Side-chain edits to a minibinder against a Legionellales universal stress protein

The target was a universal stress protein from Legionellales, or possibly a single domain of it. The binding site combined a strand near its C-terminus, which offered backbone for pairing, with adjacent helices and loops bearing hydrophobic and charged side chains.

Target sequence: MYTSILHATDLSENHFDMCKQAVKIAHLFGATLHLLHVIEPPPSLQLAQGLGFAEFDSPVKDDAQAVMNVLGEALGIPPEQQHVEIGSIKMNVLDKVKALGCGLIIIGSHSPNALPAFLGSTAHAVVHHAPCDVLTIRNKI

Starting binder, 66 residues: NNDDNLFVLTFYLRDPNDPGKLTAAEIEVPLDAPKLTVEVIRLADGRVLVIFTYTDDDGVKRTIAQ

In silico complex, binder last:
């Protein structure tokens, strides 16, 4: 069914559990799982970068990569299947799914705080614009 | 008991013959259950069936479909 799957993670407090479920789903389909985290700069920094006044600092990306490496080691995901990008979450998710040839995008939703932030505009945009299938996962509590 | 840890999965499936068409299938699955399998079937009339199969604590095969 699917040969490659992309899981977009926000590295939030629930990220380990959602990544664990994404690994299970990939195993069920016999697919390769790729993890993606996108660092979205604040609007003021994005403006400064566009005007040539600043570059996004590589230590922030290096820190995110270190967290991804720890997560991948814990879940058995090799470094070549771990991705950290900078920019628009929507655009980077869509670009990565095309570059890797993924047939499915997995997005976790956060459960009990009644905060649908990640599931809100980003998930809606991914569902509408993805060139592939999308799966959302949440706990039934 | 693994059957008590349910996850809500929503599949948004693209129609290969009409890429602008999405079909949504929502299903509750015990992702921790033993011998869990999944199958996604596209019917000739364009409907999509998502099937999960697992073994419960009594060794009985269970099937969940949407």
């Amino acid at each position: 069914m699917y040969t490659s799957i992309l899981h977009a993670t926000d590295l939030s407090e629930n990220h380990f559990d959602m990544c664990k479920q994404a690994v299970k789903i990939a195993h069920l389909f016999g697919a390769t799982l790729h993890l993606l985290h996108v660092i979205e700069p604040p609007p003021s920094l994005q403006l400064a970068q566009g005007l040539g006044f600043a570059e996004f600092d590589s230590p922030v990306k290096d820190d995110a990569q270190a967290v991804m490496n720890v997560l991948g080691e814990a879940l058995g995901i090799p470094p070549e299947q771990q991705h950290v990008e900078i920019g628009s979450i929507k655009m980077n998710v869509l670009d990565k799914v095309k570059a890797l040839g993924c047939g499915l995008i997995i997005i976790g939703s956060h459960s009990p705080n009644a905060l649908p932030a990640f599931l809100g505009s980003t998930a809606h945009a991914v569902v509408h614009h993805a060139p592939c299938d999308v799966l959302t996962i949440r706990n039934k509590i | 008991n693994n059957d008590d840890n349910l996850f809500v999965l929503t599949f948004y499936l693209r129609d290969p013959n009409d890429p602008g068409k999405l079909t949504a299938a929502e299903i509750e699955v015990p992702l921790d259950a033993p011998k869990l399998t999944v199958e996604v079937i596209r019917l000739a009339d364009g409907r999509v069936l998502v099937i999960f199969t697992y073994t419960d604590d009594d060794g009985v095969k269970r099937t969940i479909a949407q």

All structures and effects described here came from computational prediction, and none was confirmed by experiment.

In the starting model, the binder's first strand ran along target Asp133 to Asn139, with binder Val8, Thr10 and Tyr12 making backbone hydrogen bonds to target Arg138, Thr136 and Val134, respectively. The binder's third strand and a nearby loop rested against target Leu28 and Phe29. Every edit refers to a binder position. Each variant was built on and compared with the template, meaning the best design at that point.

1. On the matter of R42Y, predicted binding suffered. Position 42, on the binder's third strand, made no stable target contact as either arginine or tyrosine. Elsewhere, binder Arg14 lost its packing and backbone hydrogen bond with target Cys132, and binder Asp32 lost its salt bridge to target Lys24. Exchanging a flexible cation for an aromatic ring may therefore have shifted the pose indirectly. The edit was dropped.

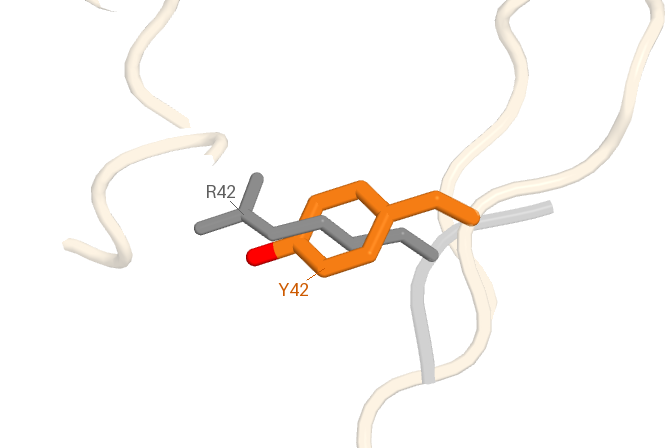
R42Y, with the old binder laid onto the new pose, the old side chain in gray and the new in orange; target residues, blue in the close-ups, are too distant to be drawn here. The close-ups each come from a single predicted structure, whose polar contacts are dashed; some don't hold up in repeat predictions, and the text doesn't count them.

2. For V8I, the expected affinity stayed about level. Both residues, on the binder's first strand, hydrogen-bonded through the backbone to target Arg138 and packed against Arg138 and Lys140. Valine and isoleucine are both β-branched and suited to strands, and the extra carbon apparently found nothing more to grip. Val8 was retained.

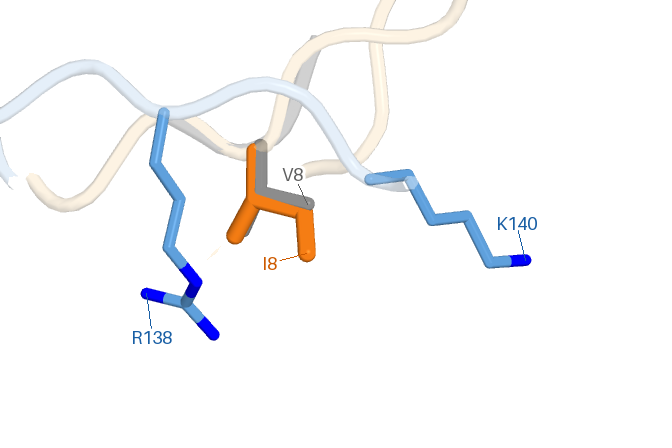
V8I beside target Arg138 and Lys140.

3. Variant R14E+F52Y had far lower predicted affinity than the template. At the end of the binder's first strand, Arg14 had hydrogen-bonded to the backbone of target Val127, Ala130 and Cys132, packed on Cys132 and used its own backbone to bond with Asp133. Glu14 merely grazed Asp133. A carboxylate cannot donate hydrogen bonds to backbone carbonyls as arginine does, which plausibly contributed. On the fourth strand, binder Phe52 had brushed target Leu28, whereas Tyr52 made no lasting contact. The variant could not apportion the loss between its edits, and both were discarded.

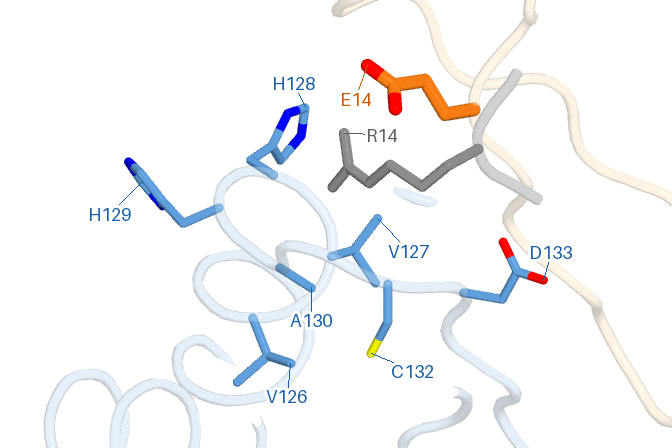
R14E with target Val126 to Ala130, Cys132 and Asp133.

4. With V40I, modelled binding improved. On the binder's third strand, Ile40 packed against target Met1 and Phe29, as Val40 had, and binder Asn5 gained a hydrogen bond to target Asn139 elsewhere. The slightly larger side chain may have filled this hydrophobic patch better while preserving β-branching, although its partners were unchanged. This variant became the template.

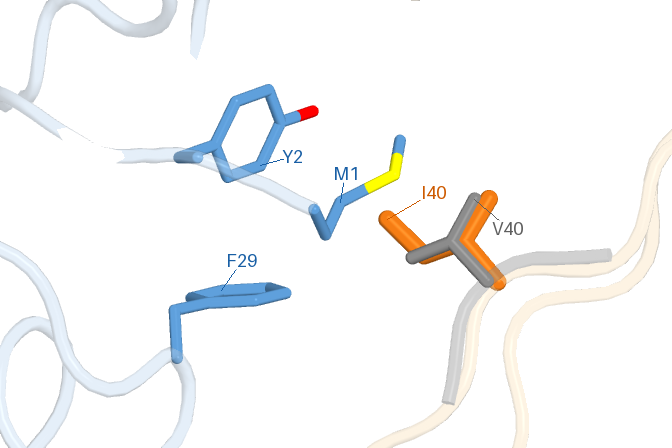
V40I near target Met1, Tyr2 and Phe29.

5. For V8D, the expected affinity went down. Binder Asp8 kept the backbone hydrogen bond to target Arg138 and the packing on Arg138 and Lys140, and it added a salt bridge to Arg138. However, binder Leu6 no longer packed on target Lys140. Aspartate is a poor strand former and costly to desolvate, so the new charge pair may not have repaid the loss of a nonpolar, β-branched residue. Val8 stayed.

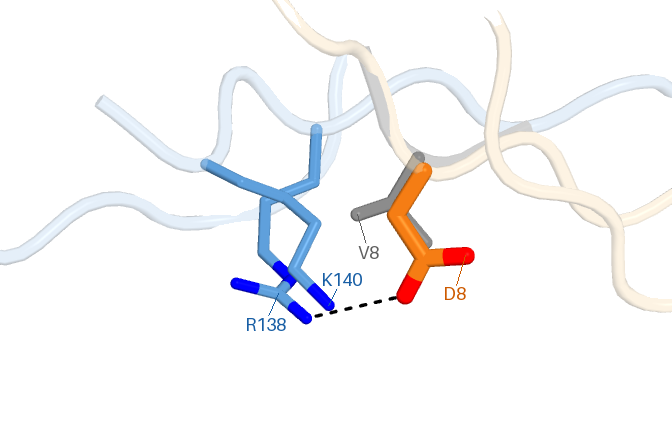
V8D beside target Arg138 and Lys140.

6. Variant E26R was similar to the template in predicted affinity. Glu26, on the binder's second strand, had no persistent target contact, while Arg26 brought a positive charge close to target Arg138. Any repulsion seemed to matter little, perhaps because long, flexible side chains can turn toward solvent. The edit was not adopted.

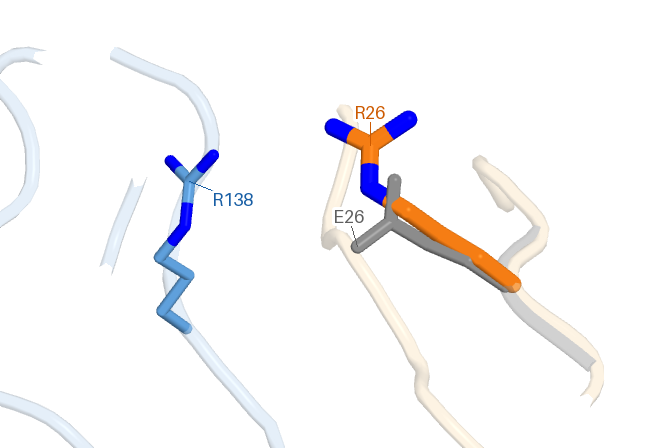
E26R near target Arg138.

7. On Y12F+R14Y, the prediction was for weaker binding. In the binder's first strand, Phe12 reproduced the packing of Tyr12 on target Val127, Val134 and Thr136, along with its backbone bond to Val134. Tyr14 packed on target Pro131 and Cys132 and kept the backbone bond to Asp133, but lacked the arginine's hydrogen bonds to Val127, Ala130 and Cys132. Their loss was the more visible explanation, though a role for the missing Tyr12 hydroxyl could not be excluded. Neither edit was kept.

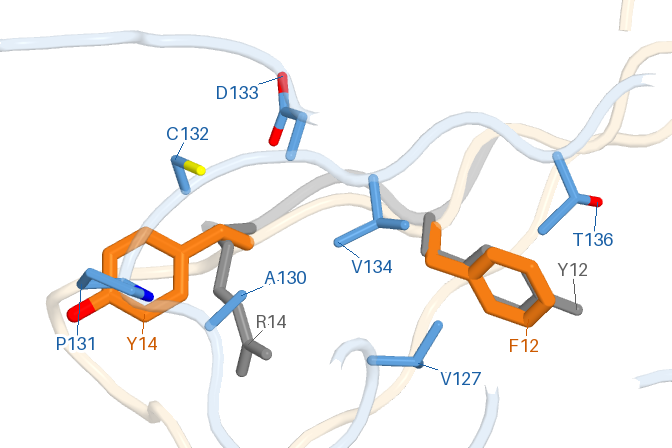
Y12F+R14Y with target Val127, Ala130 to Val134, and Thr136.

8. For L36Q, the computed affinity fell. This binder loop position packed on target Leu28 both before and after the edit, and binder Arg14 even gained a hydrogen bond to the backbone of target His128. A polar amide is a poorer partner for leucine than another aliphatic side chain, so the contact probably persisted in a less favorable form. Leu36 was retained.

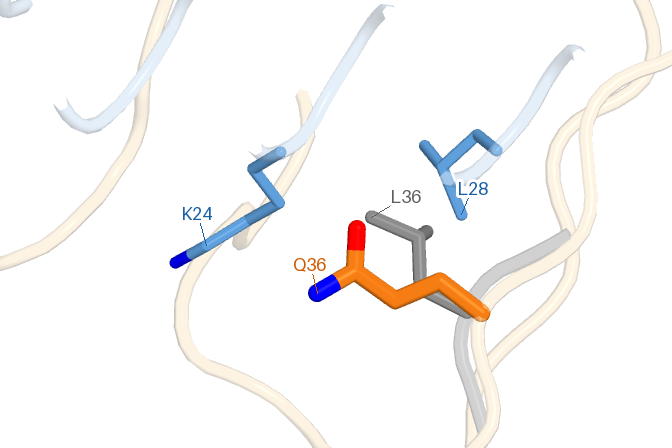
L36Q near target Lys24 and Leu28.

9. Variant F52Y ranked below the template in predicted affinity. The marginal contact between the binder's fourth strand and target Leu28 disappeared. Binder Val38 also lost its packing on target Leu28, Ile40 its packing on target Phe29, and Asn5 its hydrogen bond to target Asn139. The added hydroxyl may have disturbed the neighboring hydrophobic residues. Being unfavorable alone, this edit might also have accounted for part of the loss in variant 3. It was rejected.

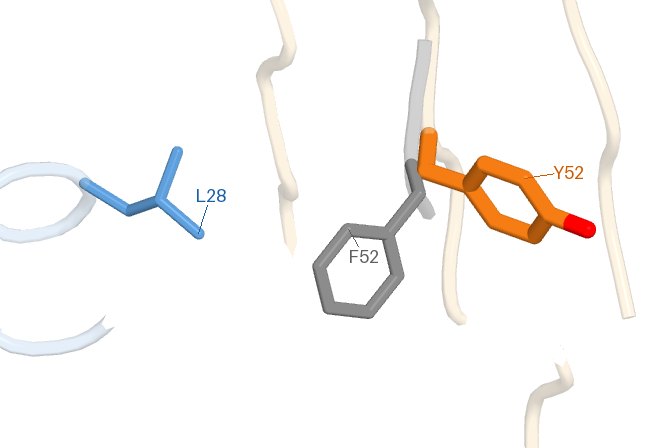
F52Y near target Leu28.

10. With F7T+I40F, modelled binding suffered. On the binder's first strand, Phe7 had packed against target Gln21, Ile137 and Asn139, whereas Thr7 offered only a hydrogen bond to Gln21. Binder Phe40 kept contact with target Phe29 but exchanged Met1 for Tyr2, and the bond from binder Asn5 to target Asn139 was lost. Reduced nonpolar coverage at position 7 was a likely cost, but the bulkier ring at position 40 could also have contributed. The template stood.

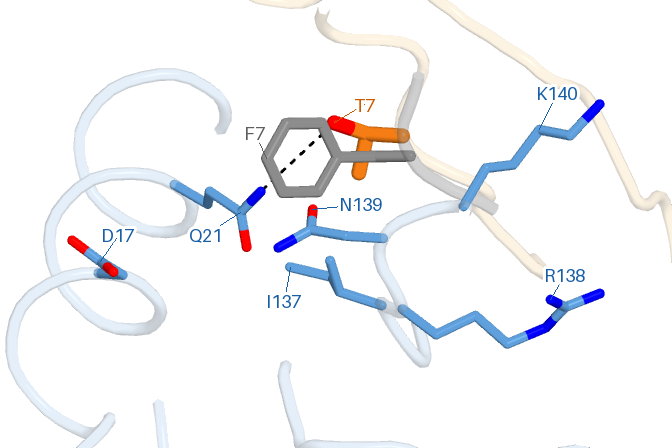
F7T with target Asp17, Gln21 and Ile137 to Lys140.

11. For L22I+L43Y, the expected affinity went up. On the binder's second strand, Ile22 packed against target Val127, as Leu22 had. Position 43, on the third strand, had no consistent target contact in either form. Binder Arg14 gained a hydrogen bond to the backbone of target His128, but that bond had also appeared in the weaker variant 8, so the contacts did not readily explain the gain. Isoleucine and tyrosine both favor strands and may have steadied the binder's sheet. Neither could be credited alone, and both were carried into the new template.

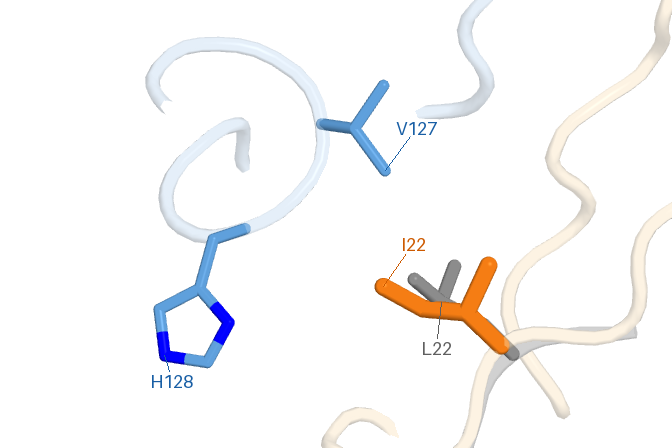
L22I near target Val127 and His128.

12. Variant F7V+L36Q had far lower predicted affinity than the template. Binder Val7 only skimmed target Gln21, Ile137 and Asn139, against which the phenyl ring had packed, and was similarly marginal at Arg138. Binder Gln36 still lay on target Leu28. Binder Leu9 and Leu31 gained packing on target Ile25, while Asn5 lost its bond to target Asn139 and Arg14 its packing on target Cys132. Since L36Q had already been unfavorable alone, the large drop plausibly combined that penalty with an underfilled site at position 7. Both edits were dropped.

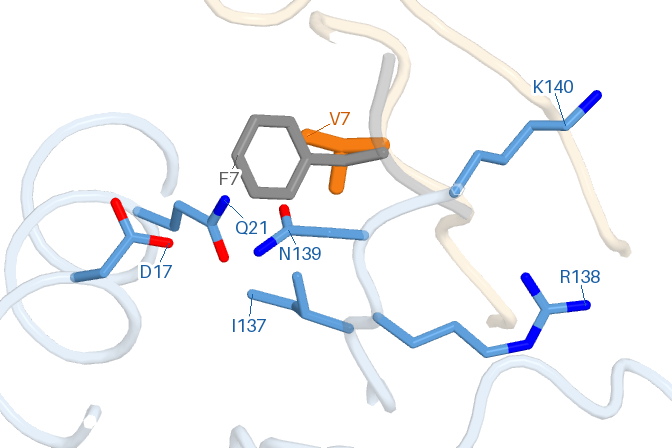
F7V with target Asp17, Gln21 and Ile137 to Lys140.

13. In the case of E26R+L36Q, predicted binding weakened. Binder Arg26 again sat near the like charge of target Arg138, and Gln36 again replaced leucine against target Leu28. On an earlier template, E26R alone had been roughly neutral and L36Q alone unfavorable, which suggested that the polar loop residue was chiefly responsible. The template was unchanged.

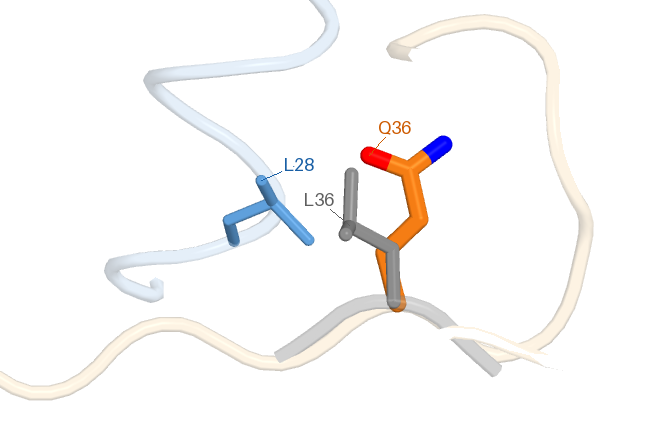
L36Q beside target Leu28.

14. For V38L, the computed affinity declined. Leu38, on the binder's third strand, packed against target Leu28 and Phe29 as valine had. However, binder Phe11 lost contact with target Phe29, and binder Ile40 lost the contact it had by then formed with target Tyr2. The longer side chain may have crowded a closely fitted cluster and displaced its neighbors. Val38 was kept.

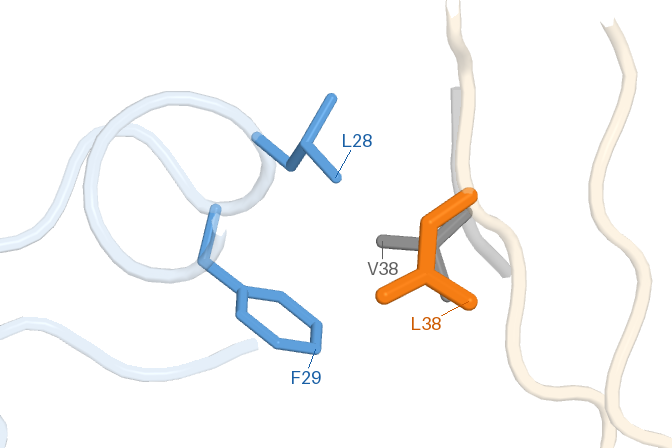
V38L against target Leu28 and Phe29.

15. Variant I40M was lower than the template in predicted affinity. Binder Met40 preserved the isoleucine's packing on target Tyr2 and Phe29 and also reached Met1, while binder Arg14 stopped packing on target Cys132. Longer reach thus brought no benefit, possibly because flexible, unbranched methionine supported the strand less well than isoleucine. Ile40 remained.

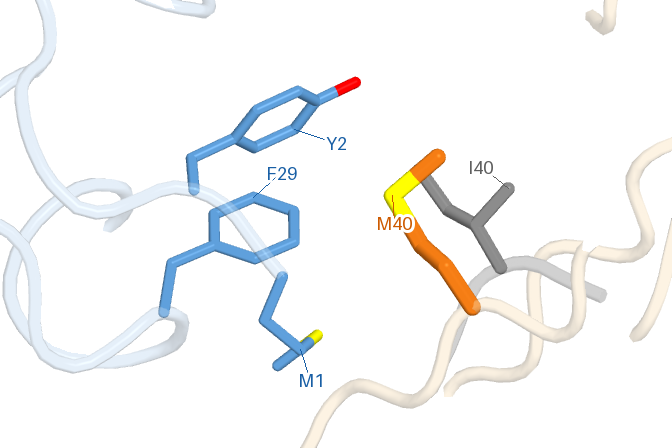
I40M with target Met1, Tyr2 and Phe29.

16. With F7L, modelled binding worsened. Binder Leu7 contacted the same target residues as phenylalanine, namely Gln21, Ile137 and Asn139. Elsewhere, binder Glu26 formed a salt bridge with target Arg138 and Leu31 packed on target Ile25, but Asn5 lost its bond to target Asn139. As an isolated edit, this suggested that hydrophobicity was not sufficient at position 7 and that the broad, flat ring fitted better. Phe7 was retained.

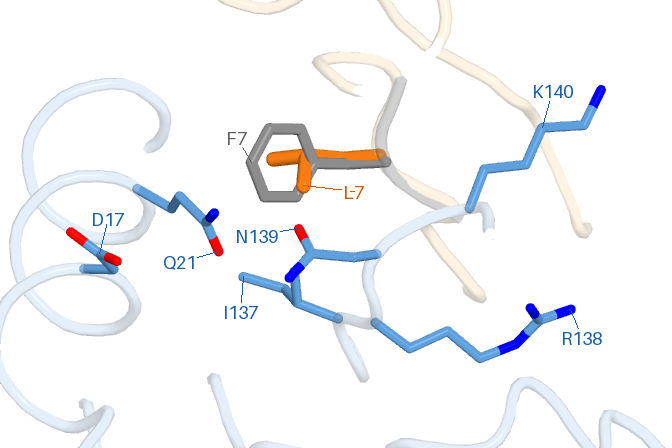
F7L with target Asp17, Gln21 and Ile137 to Lys140.

17. For F7V+V38L, the expected affinity dropped. Binder Val7 packed only on target Gln21, giving up Ile137 and Asn139, while Leu38 stayed on target Leu28 and Phe29. New contacts joined binder Glu26, Leu31 and Leu36 to target Arg138, Ile25 and Lys24, respectively. Binder Asn5, Asp32 and Ile40 lost their respective contacts with target Asn139, Lys24 and Tyr2. The result agreed with the earlier losses from V38L and from smaller residues at position 7, without separating the two. Neither edit was adopted.

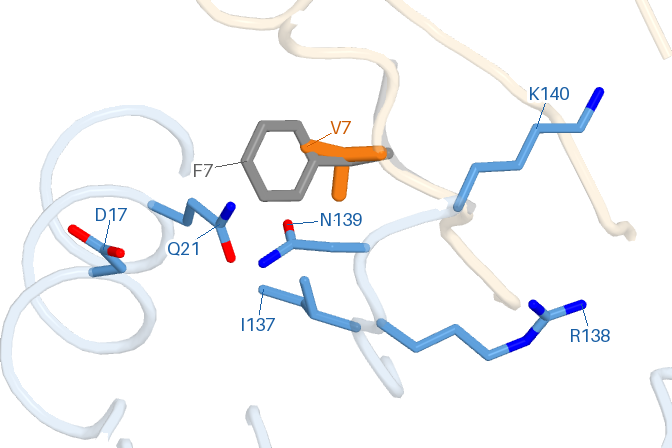
F7V with target Asp17, Gln21 and Ile137 to Lys140.

The best design overall was variant 11, which carried L22I+V40I+L43Y relative to the start. Its predicted binding was far better than that of the starting binder, and its interface was modelled with confidence.

Final binder: NNDDNLFVLTFYLRDPNDPGKITAAEIEVPLDAPKLTVEIIRYADGRVLVIFTYTDDDGVKRTIAQ

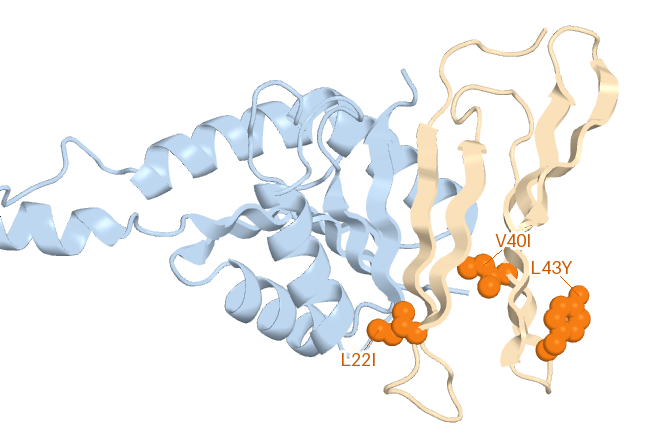
The whole final complex, with the target in pale blue, the binder in pale orange and the side chains that differ from the start as orange spheres.

Taken together, the predictions favored a binder strand paired with target Val134 to Arg138 and well anchored at both ends. At one end, binder Phe7 laid an aromatic ring over target Gln21, Ile137 and Asn139, next to a β-branched valine or isoleucine at position 8. At the other, binder Tyr12 covered target Val127, and Arg14 hydrogen-bonded to the backbone of target Val127, His128, Ala130 and Cys132. Both replacements of Arg14 fared worse, although each came with another edit.

Around target Leu28 and Phe29, the models preferred closely sized nonpolar residues at binder Leu36, Val38 and Ile40, supported by Phe52. Binder Ile22, against target Val127, and Tyr43 were favored as a pair. Binder Glu28, Asp32 and Arg42 made salt bridges to target Lys140, Lys24 and Asp133 in the final model, though only Arg42 was ever edited. The predictions argued against shrinking position 7, placing aspartate at 8 or tyrosine at 42, adding polar groups at 36 or 52, and using longer side chains at 38 or 40, even where the replacement gained a contact.